# A nanobody interface on a streptococcal MerR family regulator

A phenylalanine sits at the centre of a largely helical site on the target, a MerR family DNA-binding transcriptional regulator from Streptococcus. Nonpolar side chains surround it, with charged and polar residues beyond them. The binder is a nanobody (VHH). All structures and binding outcomes here come from computation, not experiment.

Target sequence: MNSKEFVARSGLAISTVRYYEKIGLLPAPVRGDNNYRSYEDRHLILARFIKDMTLSGFSLKDIGVFLEDLRQKQDLTDVAKANLRDRLVEIDQQIAQLGQLKTFLSALLESQSELVSQLAELQDQL

Starting nanobody: EVQLVESGGGLVQAGGSLRLSCVASGITSGLLLMAWYRQPPGNERDWVATIGFLSAQYADSVKGRFTVSRDNAKNTLYLQMNSLEPEDTATYYCWDALRDIWGQGTLVTVSS

The predicted pose of the binder on its target:
């Protein structure tokens, strides 16, 4: 797929894609017949993974170490495991906070929906 | 060495269901970036589903019928196939996209 299609499907800006290629997080794409970049399924899967990891609060450095460890079938280091455990605690805290917000907004909407229903019943009586 | 072994293929009637498994050996860190492909008889290999970090994606022809999942405690990738059609007849392969490793395939035959 060309760069435009890749940007659209990965959800990364073109400048971000170029940077990941430069630092080795993404493999360099093959040059097509007209010297345009040609991206493959593996590029797309990796790009989506890197995006998801950064959105979860991981640094690009940590993502690079993690990917390399998995490629080489090596176990994670004790330091890497500890960092992942700390991140899991932070994620659990974020989930709890978002759960509380969801409960509050749902209750607010139910209160407004009850009022709208009561007004509709009054209109039918008129 | 890392090896992927698919199982759960077989003969099933149209409208039926199958669950494919892909067991990985030689991995201690779990399955992360995985996909299912299929090769119909006499045809090119086609993408079926991908499971990444936070989400799964499906080919339009299987959306709503197939579900990909994984169990990293068992180093196993799954493909639940429901409402099977004769056009789903193929050899199904799992792919570890991170390591670029393929399984040997498992044959699924859907009879009308």
């Amino acid at each position: 797929m060309n760069s435009k299609e890749f940007v659209a499907r990965s959800g990364l800006a073109i400048s971000t894609v170029r940077y990941y290629e430069k630092i080795g997080l993404l493999p360099a794409p093959v040059r097509g017949d007209n010297n345009y970049r040609s991206y493959e399924d593996r590029h797309l899967i990796l790009a989506r993974f890197i995006k998801d990891m950064t959105l979860s609060g991981f640094s690009l450095k940590d993502i690079g170490v993690f990917l390399e460890d998995l490629r080489q079938k090596q176990d994670l280091t004790d330091v890497a495991k500890a960092n992942l455990r700390d991140r899991l605690v932070e994620i659990d805290q974020q989930i709890a906070q978002l759960g509380q917000l969801k409960t509050f907004l749902s209750a607010l909407l139910e209160s407004q929906s009850e009022l709208v229903s009561q007004l509709a019943e009054l209109q039918d009586q008129l | 060495e890392v090896q992927l072994v698919e199982s759960g293929g077989g003969l099933v009637q149209a409208g039926g269901s199958l669950r494919l498994s892909c067991v990985a050996s030689g991995i201690t860190s779990g399955l992360l970036l995985m996909a299912w492909y299929r090769q119909p008889p006499g045809n090119e290999r086609d993408w079926v589903a991908t499971i990444g970090f936070l989400s799964a994606q499906y080919a339009d022809s299987v959306k709503g019928r197939f579900t990909v999942s994984r169990d990293n405690a068992k180093n196993t990738l799954y493909l639940q196939m429901n409402s099977l059609e004769p056009e789903d007849t193929a050899t199904y392969y799992c792919w570890d996209a991170l390591r670029d490793i393929w399984g040997q395939g498992t044959l699924v035959t859907v009879s009308s």

Numbering is sequential along each chain and follows no antibody scheme. At the start, binder L32 and L33 in CDR1 and F53 in CDR2 all meet that phenylalanine, target F49, while CDR3 reaches target R42, I45, L70 and R71. Each candidate is made from, and compared with, the best design so far, called the parent.

## The CDR2 edge

L54Y+R99K is computed to be neutral, and the parent stays. In CDR2, Y54 keeps the leucine's contact with target D52 and adds a hydrogen bond to target S56. In CDR3, K99 only grazes target L70, whose backbone the arginine hydrogen-bonds. Binder L98 gains contact with target F49 as binder L32 loses it, and hydrogen bonds to target D41 and R42 disappear. Gains and losses may cancel.

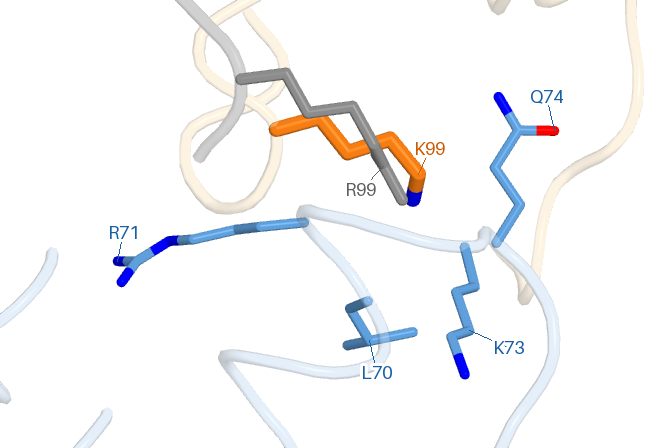
R99K is shown with the old side chain in gray, the new one in orange, and target L70, R71, K73 and Q74 in blue. Each close-up shows one of several predicted models, with close polar atoms joined by dashes; a bond that most other predictions lack is treated as absent in the text.

With S55G, the modelled interface improves, and this candidate becomes the parent. Neither residue at this CDR2 position touches the target steadily. Elsewhere, binder V2 meets target Q74, and the backbones of binder T28 and S29 hydrogen-bond to target D75, while the bonds to target D41 and R42 and the contact of binder L32 with target F49 are lost. Glycine's backbone freedom may let the nanobody settle differently.

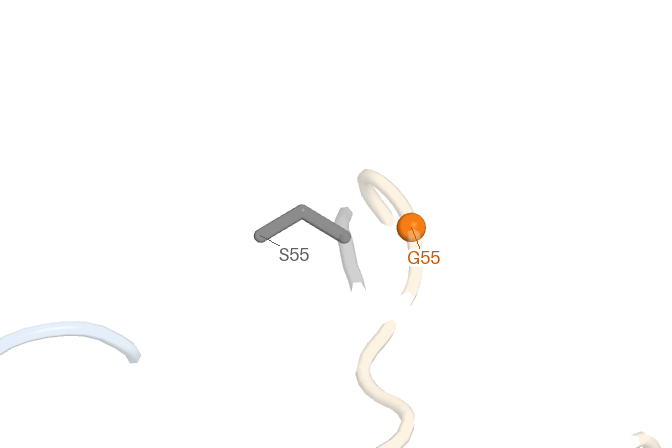
S55G is shown with no target residue near enough to be drawn.

## The nonpolar patch around target I45 and F49

The predicted effect of L98D is strongly negative. In the parent, this CDR3 leucine lies among target F49, F66, L67 and L70, whereas the aspartate variant cannot be placed reliably. A carboxylate here would give up water without finding a polar partner, which probably explains the result.

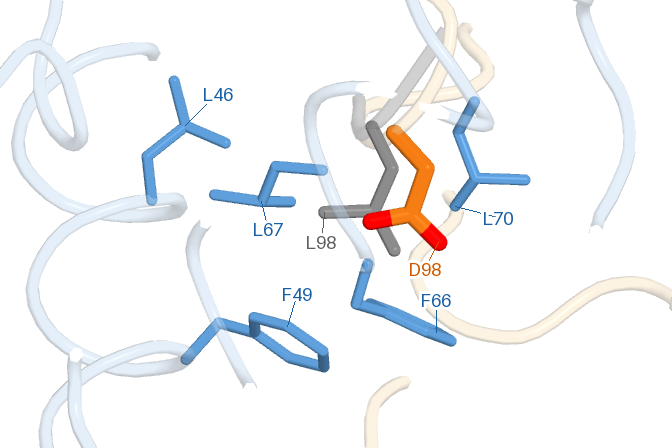
L98D is laid onto the parent's pose beside target L46, F49, F66, L67 and L70.

L33I is computed to be unfavorable. Both isomers rest against target I45 and F49, but nearby CDR1 contacts change: binder T28 and S29 lose hydrogen bonds to target D75, and T28 bonds to the backbone of target Q74. Binder Y37 also regains its bond to target D41. Isoleucine branches closer to the backbone and may nudge the loop out of its previous seat.

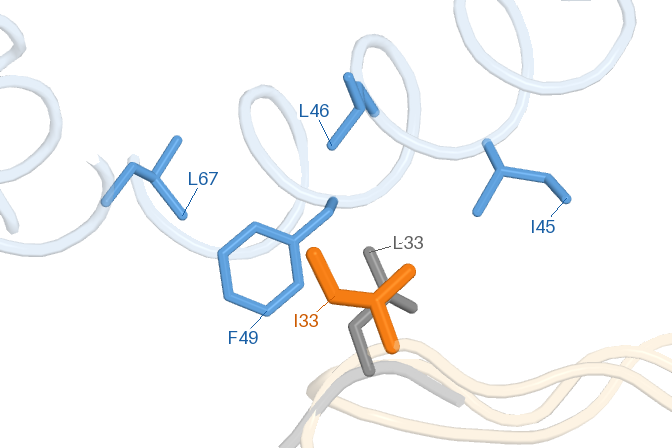
L33I is shown with target I45, L46, F49 and L67.

With T50R+I101L, the modelled interface deteriorates sharply. In CDR2, R50 contacts target I45 as the threonine does, and in CDR3, L101 loses the isoleucine's faint touch on target Q74. At target D41, a hydrogen bond from binder Y37 replaces contact from binder W47. These modest changes hardly explain the size of the effect, though a long, charged side chain may fit poorly against nonpolar I45.

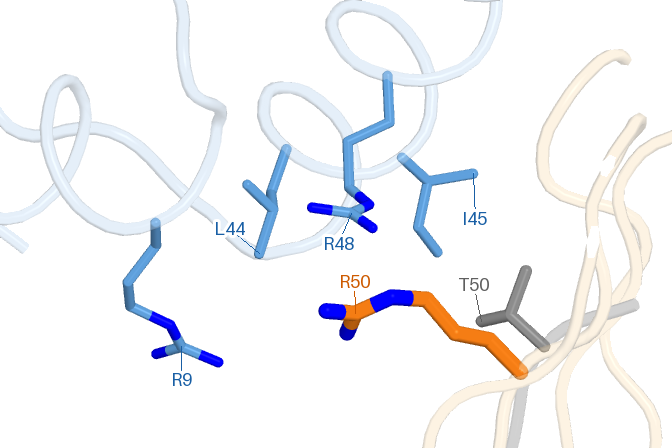
T50R is shown with target R9, L44, I45 and R48.

T50R+L54V has a strongly negative predicted effect as well. The parent's T50 and L54 lie against target I45 and D52, respectively, but the candidate has no dependable binding geometry. The shared arginine, which would sit near the like charge of target R48, is the likelier cause, although it is never tested alone.

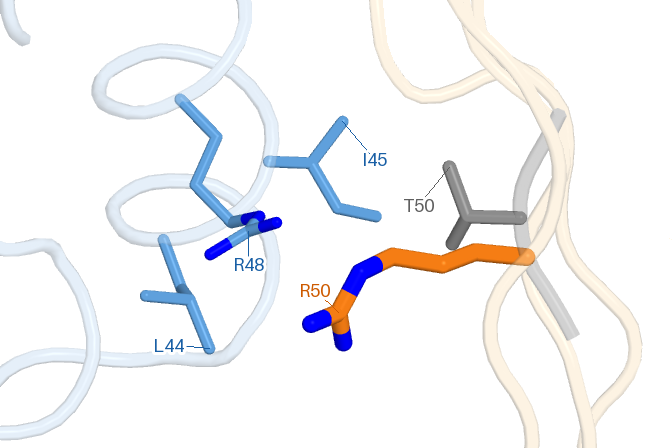
T50R is shown with target L44, I45 and R48.

## The CDR2 and CDR3 flanks

F53L+D100R is computed to be favorable, and both substitutions are carried forward. Binder L53 keeps the phenylalanine's contacts with target F49, D52 and M53 but no longer reaches S56. Binder position 100 trades a salt bridge with target R42 for packing against target R71, and binder L98 loses contact with target L67. Arginines can stack despite their like charges, which may be happening here. This comparison alone cannot divide the credit.

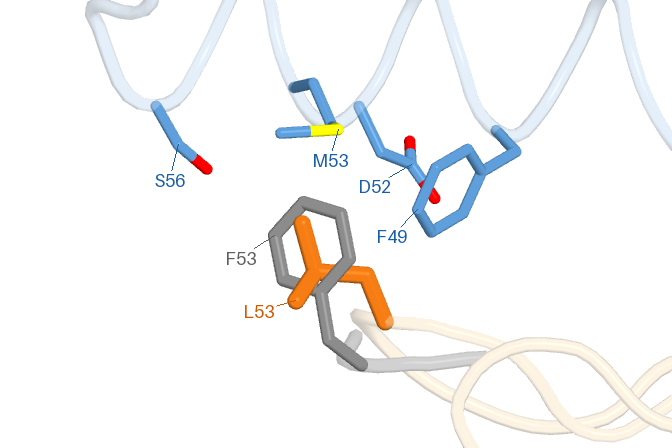
F53L is shown with target F49, D52, M53 and S56.

Q57W leaves the modelled interface about level and is not adopted. The CDR2 glutamine both lies against target R48 and hydrogen-bonds to it, while tryptophan keeps only the packing. An aromatic ring beside the arginine may make up for the missing bond.

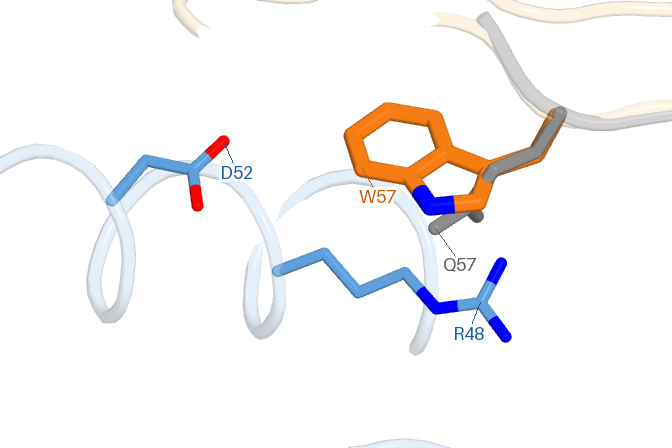
Q57W is shown with target R48 and D52.

## CDR1 and the tip of CDR3

For A97F+L98R, the predicted effect is strongly negative. In the parent, A97 just brushes target I45 and L98 rests on target F49 and L70; the candidate finds no trustworthy placement. Charge at position 98 is again a plausible cause, now of the opposite sign, and the added ring at 97 may crowd the interface.

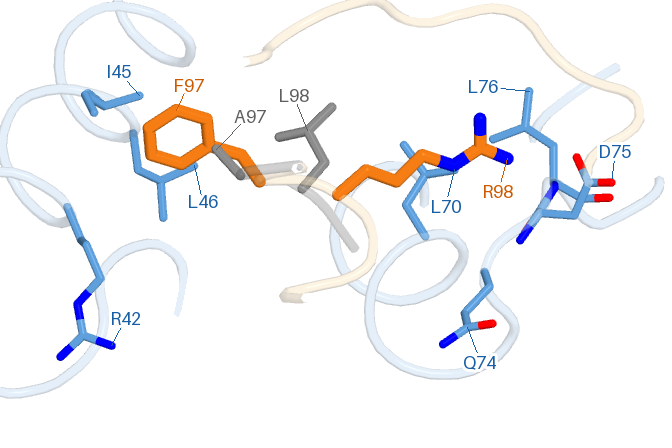
A97F+L98R is laid onto the parent's pose near target R42, I45, L46, L70 and L76.

T28P+L32V improves the modelled interface and gives the next parent. In CDR1, P28 lies against target D75 in place of the threonine's hydrogen bonds, and the backbone bond from binder S29 to D75 also goes. V32 touches both target F49 and F66, where the leucine reaches only F66, and binder L98 regains target L67. A stiffer loop or a closer nonpolar fit could outweigh the lost bonds, but neither substitution is isolated.

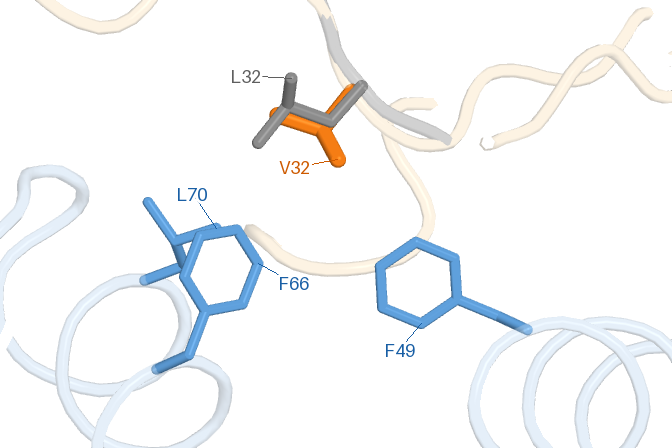
L32V is shown with target F49, F66 and L70.

L33P+A97P is computed to be highly unfavorable. P33 retains contact with target I45 and F49, and P97 sits more firmly on I45 than the alanine does, adding a backbone hydrogen bond to target R42. Other contacts appear too, yet binder V2 and S29 lose their hold on the target loop at Q74, D75 and L76. The prolines may distort the binder's loops at a cost that the new contacts do not repay.

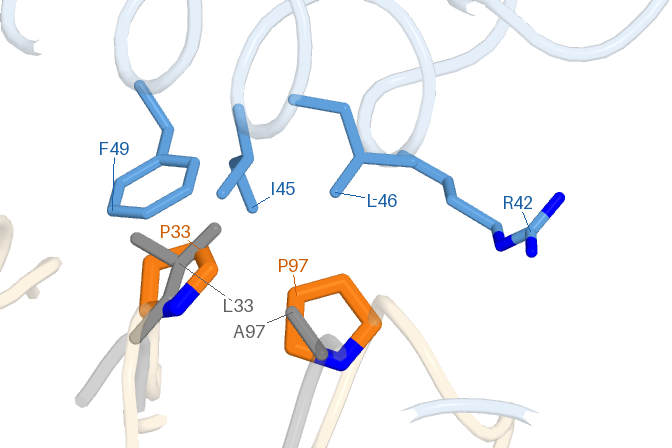
L33P+A97P is shown with target R42, I45, L46 and F49.

With L33I+L98H, the modelled interface deteriorates greatly. The parent's leucines together cover target I45, F49, L67 and L70, and the candidate's position is too uncertain to assign contacts. L33I is already unfavorable alone in an earlier parent, and a polar histidine in the nonpolar patch probably adds to the penalty.

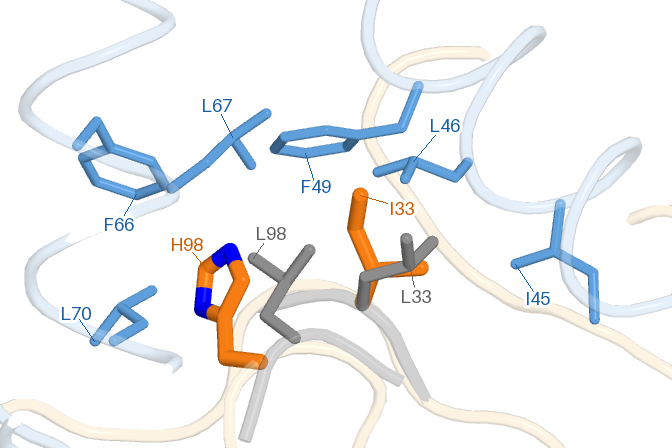
L33I+L98H is laid onto the parent's pose among target I45, L46, F49, F66, L67 and L70.

P28L+A97Y has a large negative predicted effect. It replaces the proline lying on target D75 and the alanine at the edge of target I45, and no reliable complex emerges. Like the candidate carrying A97F, it suggests little room for a ring at position 97, though loss of the proline could also matter.

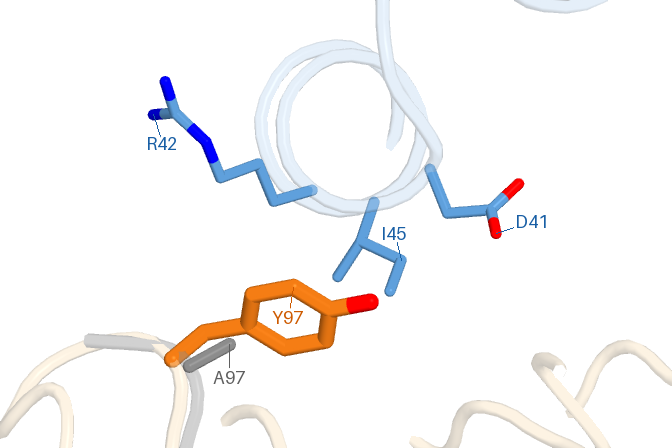
A97Y is laid onto the parent's pose beside target D41, R42 and I45.

## The polar rim and the adjoining core

R100D, a return to the starting residue, is computed to be strongly unfavorable. The arginine's packing on target R71 gives way to aspartate contact with target R42, without the earlier salt bridge. Binder S29 loses its hydrogen bond to target D75, and binder V32 and W47 lose target F66 and D41, respectively. This single substitution shows that the predictions prefer arginine in this parent, although charge alone would suggest the opposite. It may help hold the whole nanobody in position.

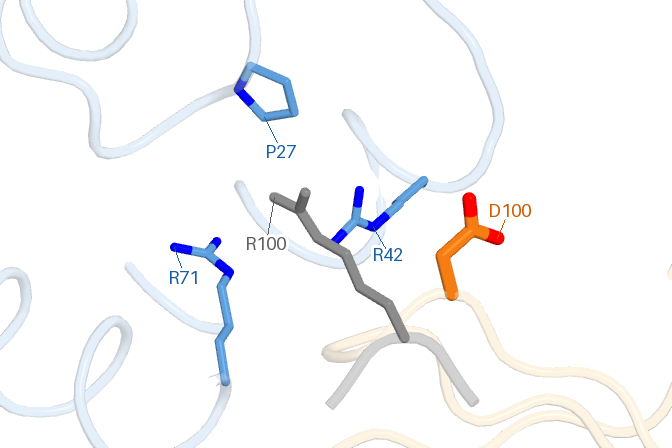
R100D is shown with target P27, R42 and R71.

For L33H+L53Q, the predicted effect is heavily negative. Both parent leucines touch target F49, with L33 also on target I45 and L53 on target D52 and M53. The candidate cannot be positioned with confidence, plausibly because polar side chains make poor partners for this mostly nonpolar surface.

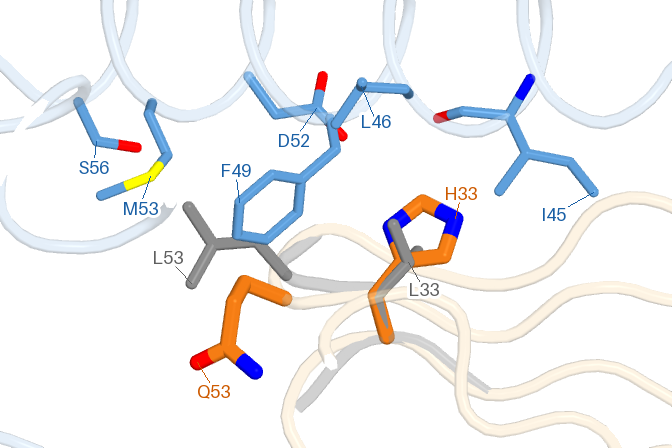
L33H+L53Q is laid onto the parent's pose near target I45, F49, D52 and M53.

V32F+R99S makes the modelled interface deteriorate severely. In the parent, V32 fits against target F49 and F66, while R99 lies along target L70 and Q74 and hydrogen-bonds to the Q74 backbone. The candidate has no well-defined binding mode. Phenylalanine may be too bulky, serine too short, or both.

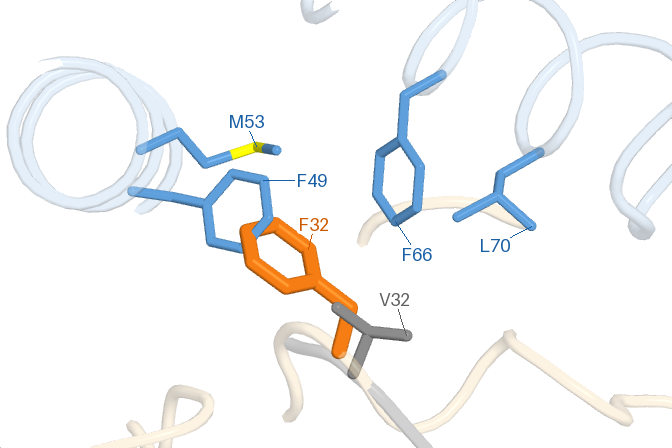
V32F is laid onto the parent's pose beside target F49, M53, F66 and L70.

L54D+R99Y is computed to be very unfavorable and yields no dependable placement. Aspartate replaces a leucine that rests on target D52, so repulsion between the acids is plausible. Tyrosine also removes the arginine that engages target L70 and Q74, and the two effects cannot be separated.

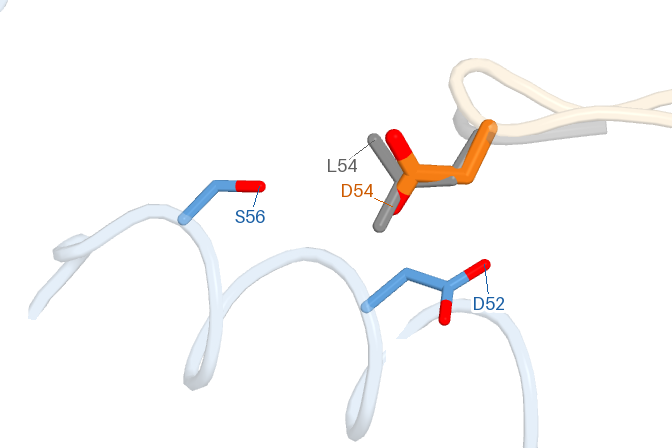
L54D is laid onto the parent's pose beside target D52 and S56.

The predicted effect of I101V is negligible, so the parent is kept. The CDR3 isoleucine lies against target Q74, which the shorter valine only skims. This peripheral contact appears to contribute little.

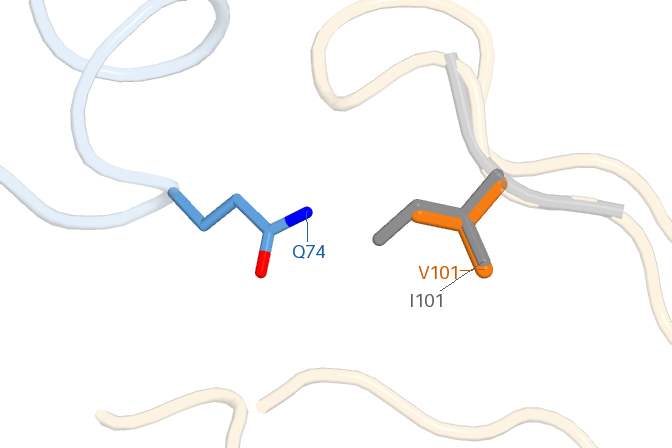
I101V is shown with target Q74.

## The interface as a whole

The best design overall carries T28P+L32V+F53L+S55G+D100R. It is computed to be far more favorable than the starting nanobody, and its interface is predicted with confidence.

Final nanobody: EVQLVESGGGLVQAGGSLRLSCVASGIPSGLVLMAWYRQPPGNERDWVATIGLLGAQYADSVKGRFTVSRDNAKNTLYLQMNSLEPEDTATYYCWDALRRIWGQGTLVTVSS

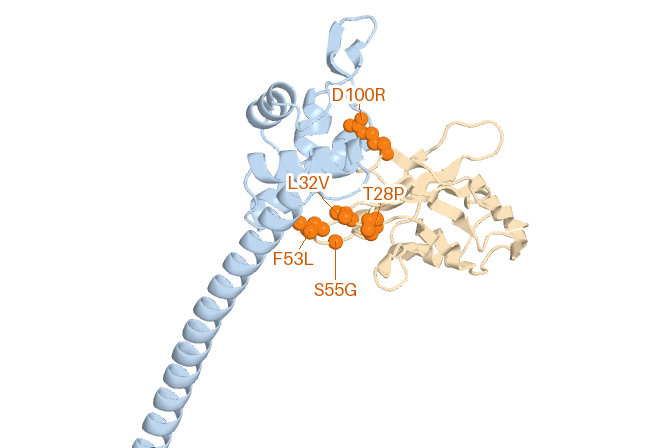
The final complex is shown with the target in pale blue, the binder in pale orange and the side chains that differ from the start as orange spheres.

Against this target, the predictions favor compact aliphatic side chains around target F49 and its neighbours I45, M53, F66, L67 and L70. Binder V32, L33, L53 and L98 supply them. Single substitutions support leucine at 98 and at 33, where even isoleucine is unfavorable, while the support for V32 and L53 comes from paired changes.

At the rim, the predictions favor binder R100 against target R71 and continued contact with the target loop from Q74 to L76, made by binder V2, P28, S29 and R99. Glycine is preferred to serine at binder position 55 despite making no steady contact. There is some latitude at binder position 57, which accepts glutamine or tryptophan, and at 101, which accepts isoleucine or valine.

The predictions argue against aspartate at binder positions 98 and 100. With the caution due to paired substitutions, they also disfavor other polar or charged residues in the nonpolar core, aromatic rings at 32 and 97, prolines at 33 and 97, arginine at 50, aspartate at 54, and serine or tyrosine at 99. Extra hydrogen bonds and apparent charge matches are unreliable guides here, and the favored designs combine nonpolar packing around target F49 with a hold on the nearby loop.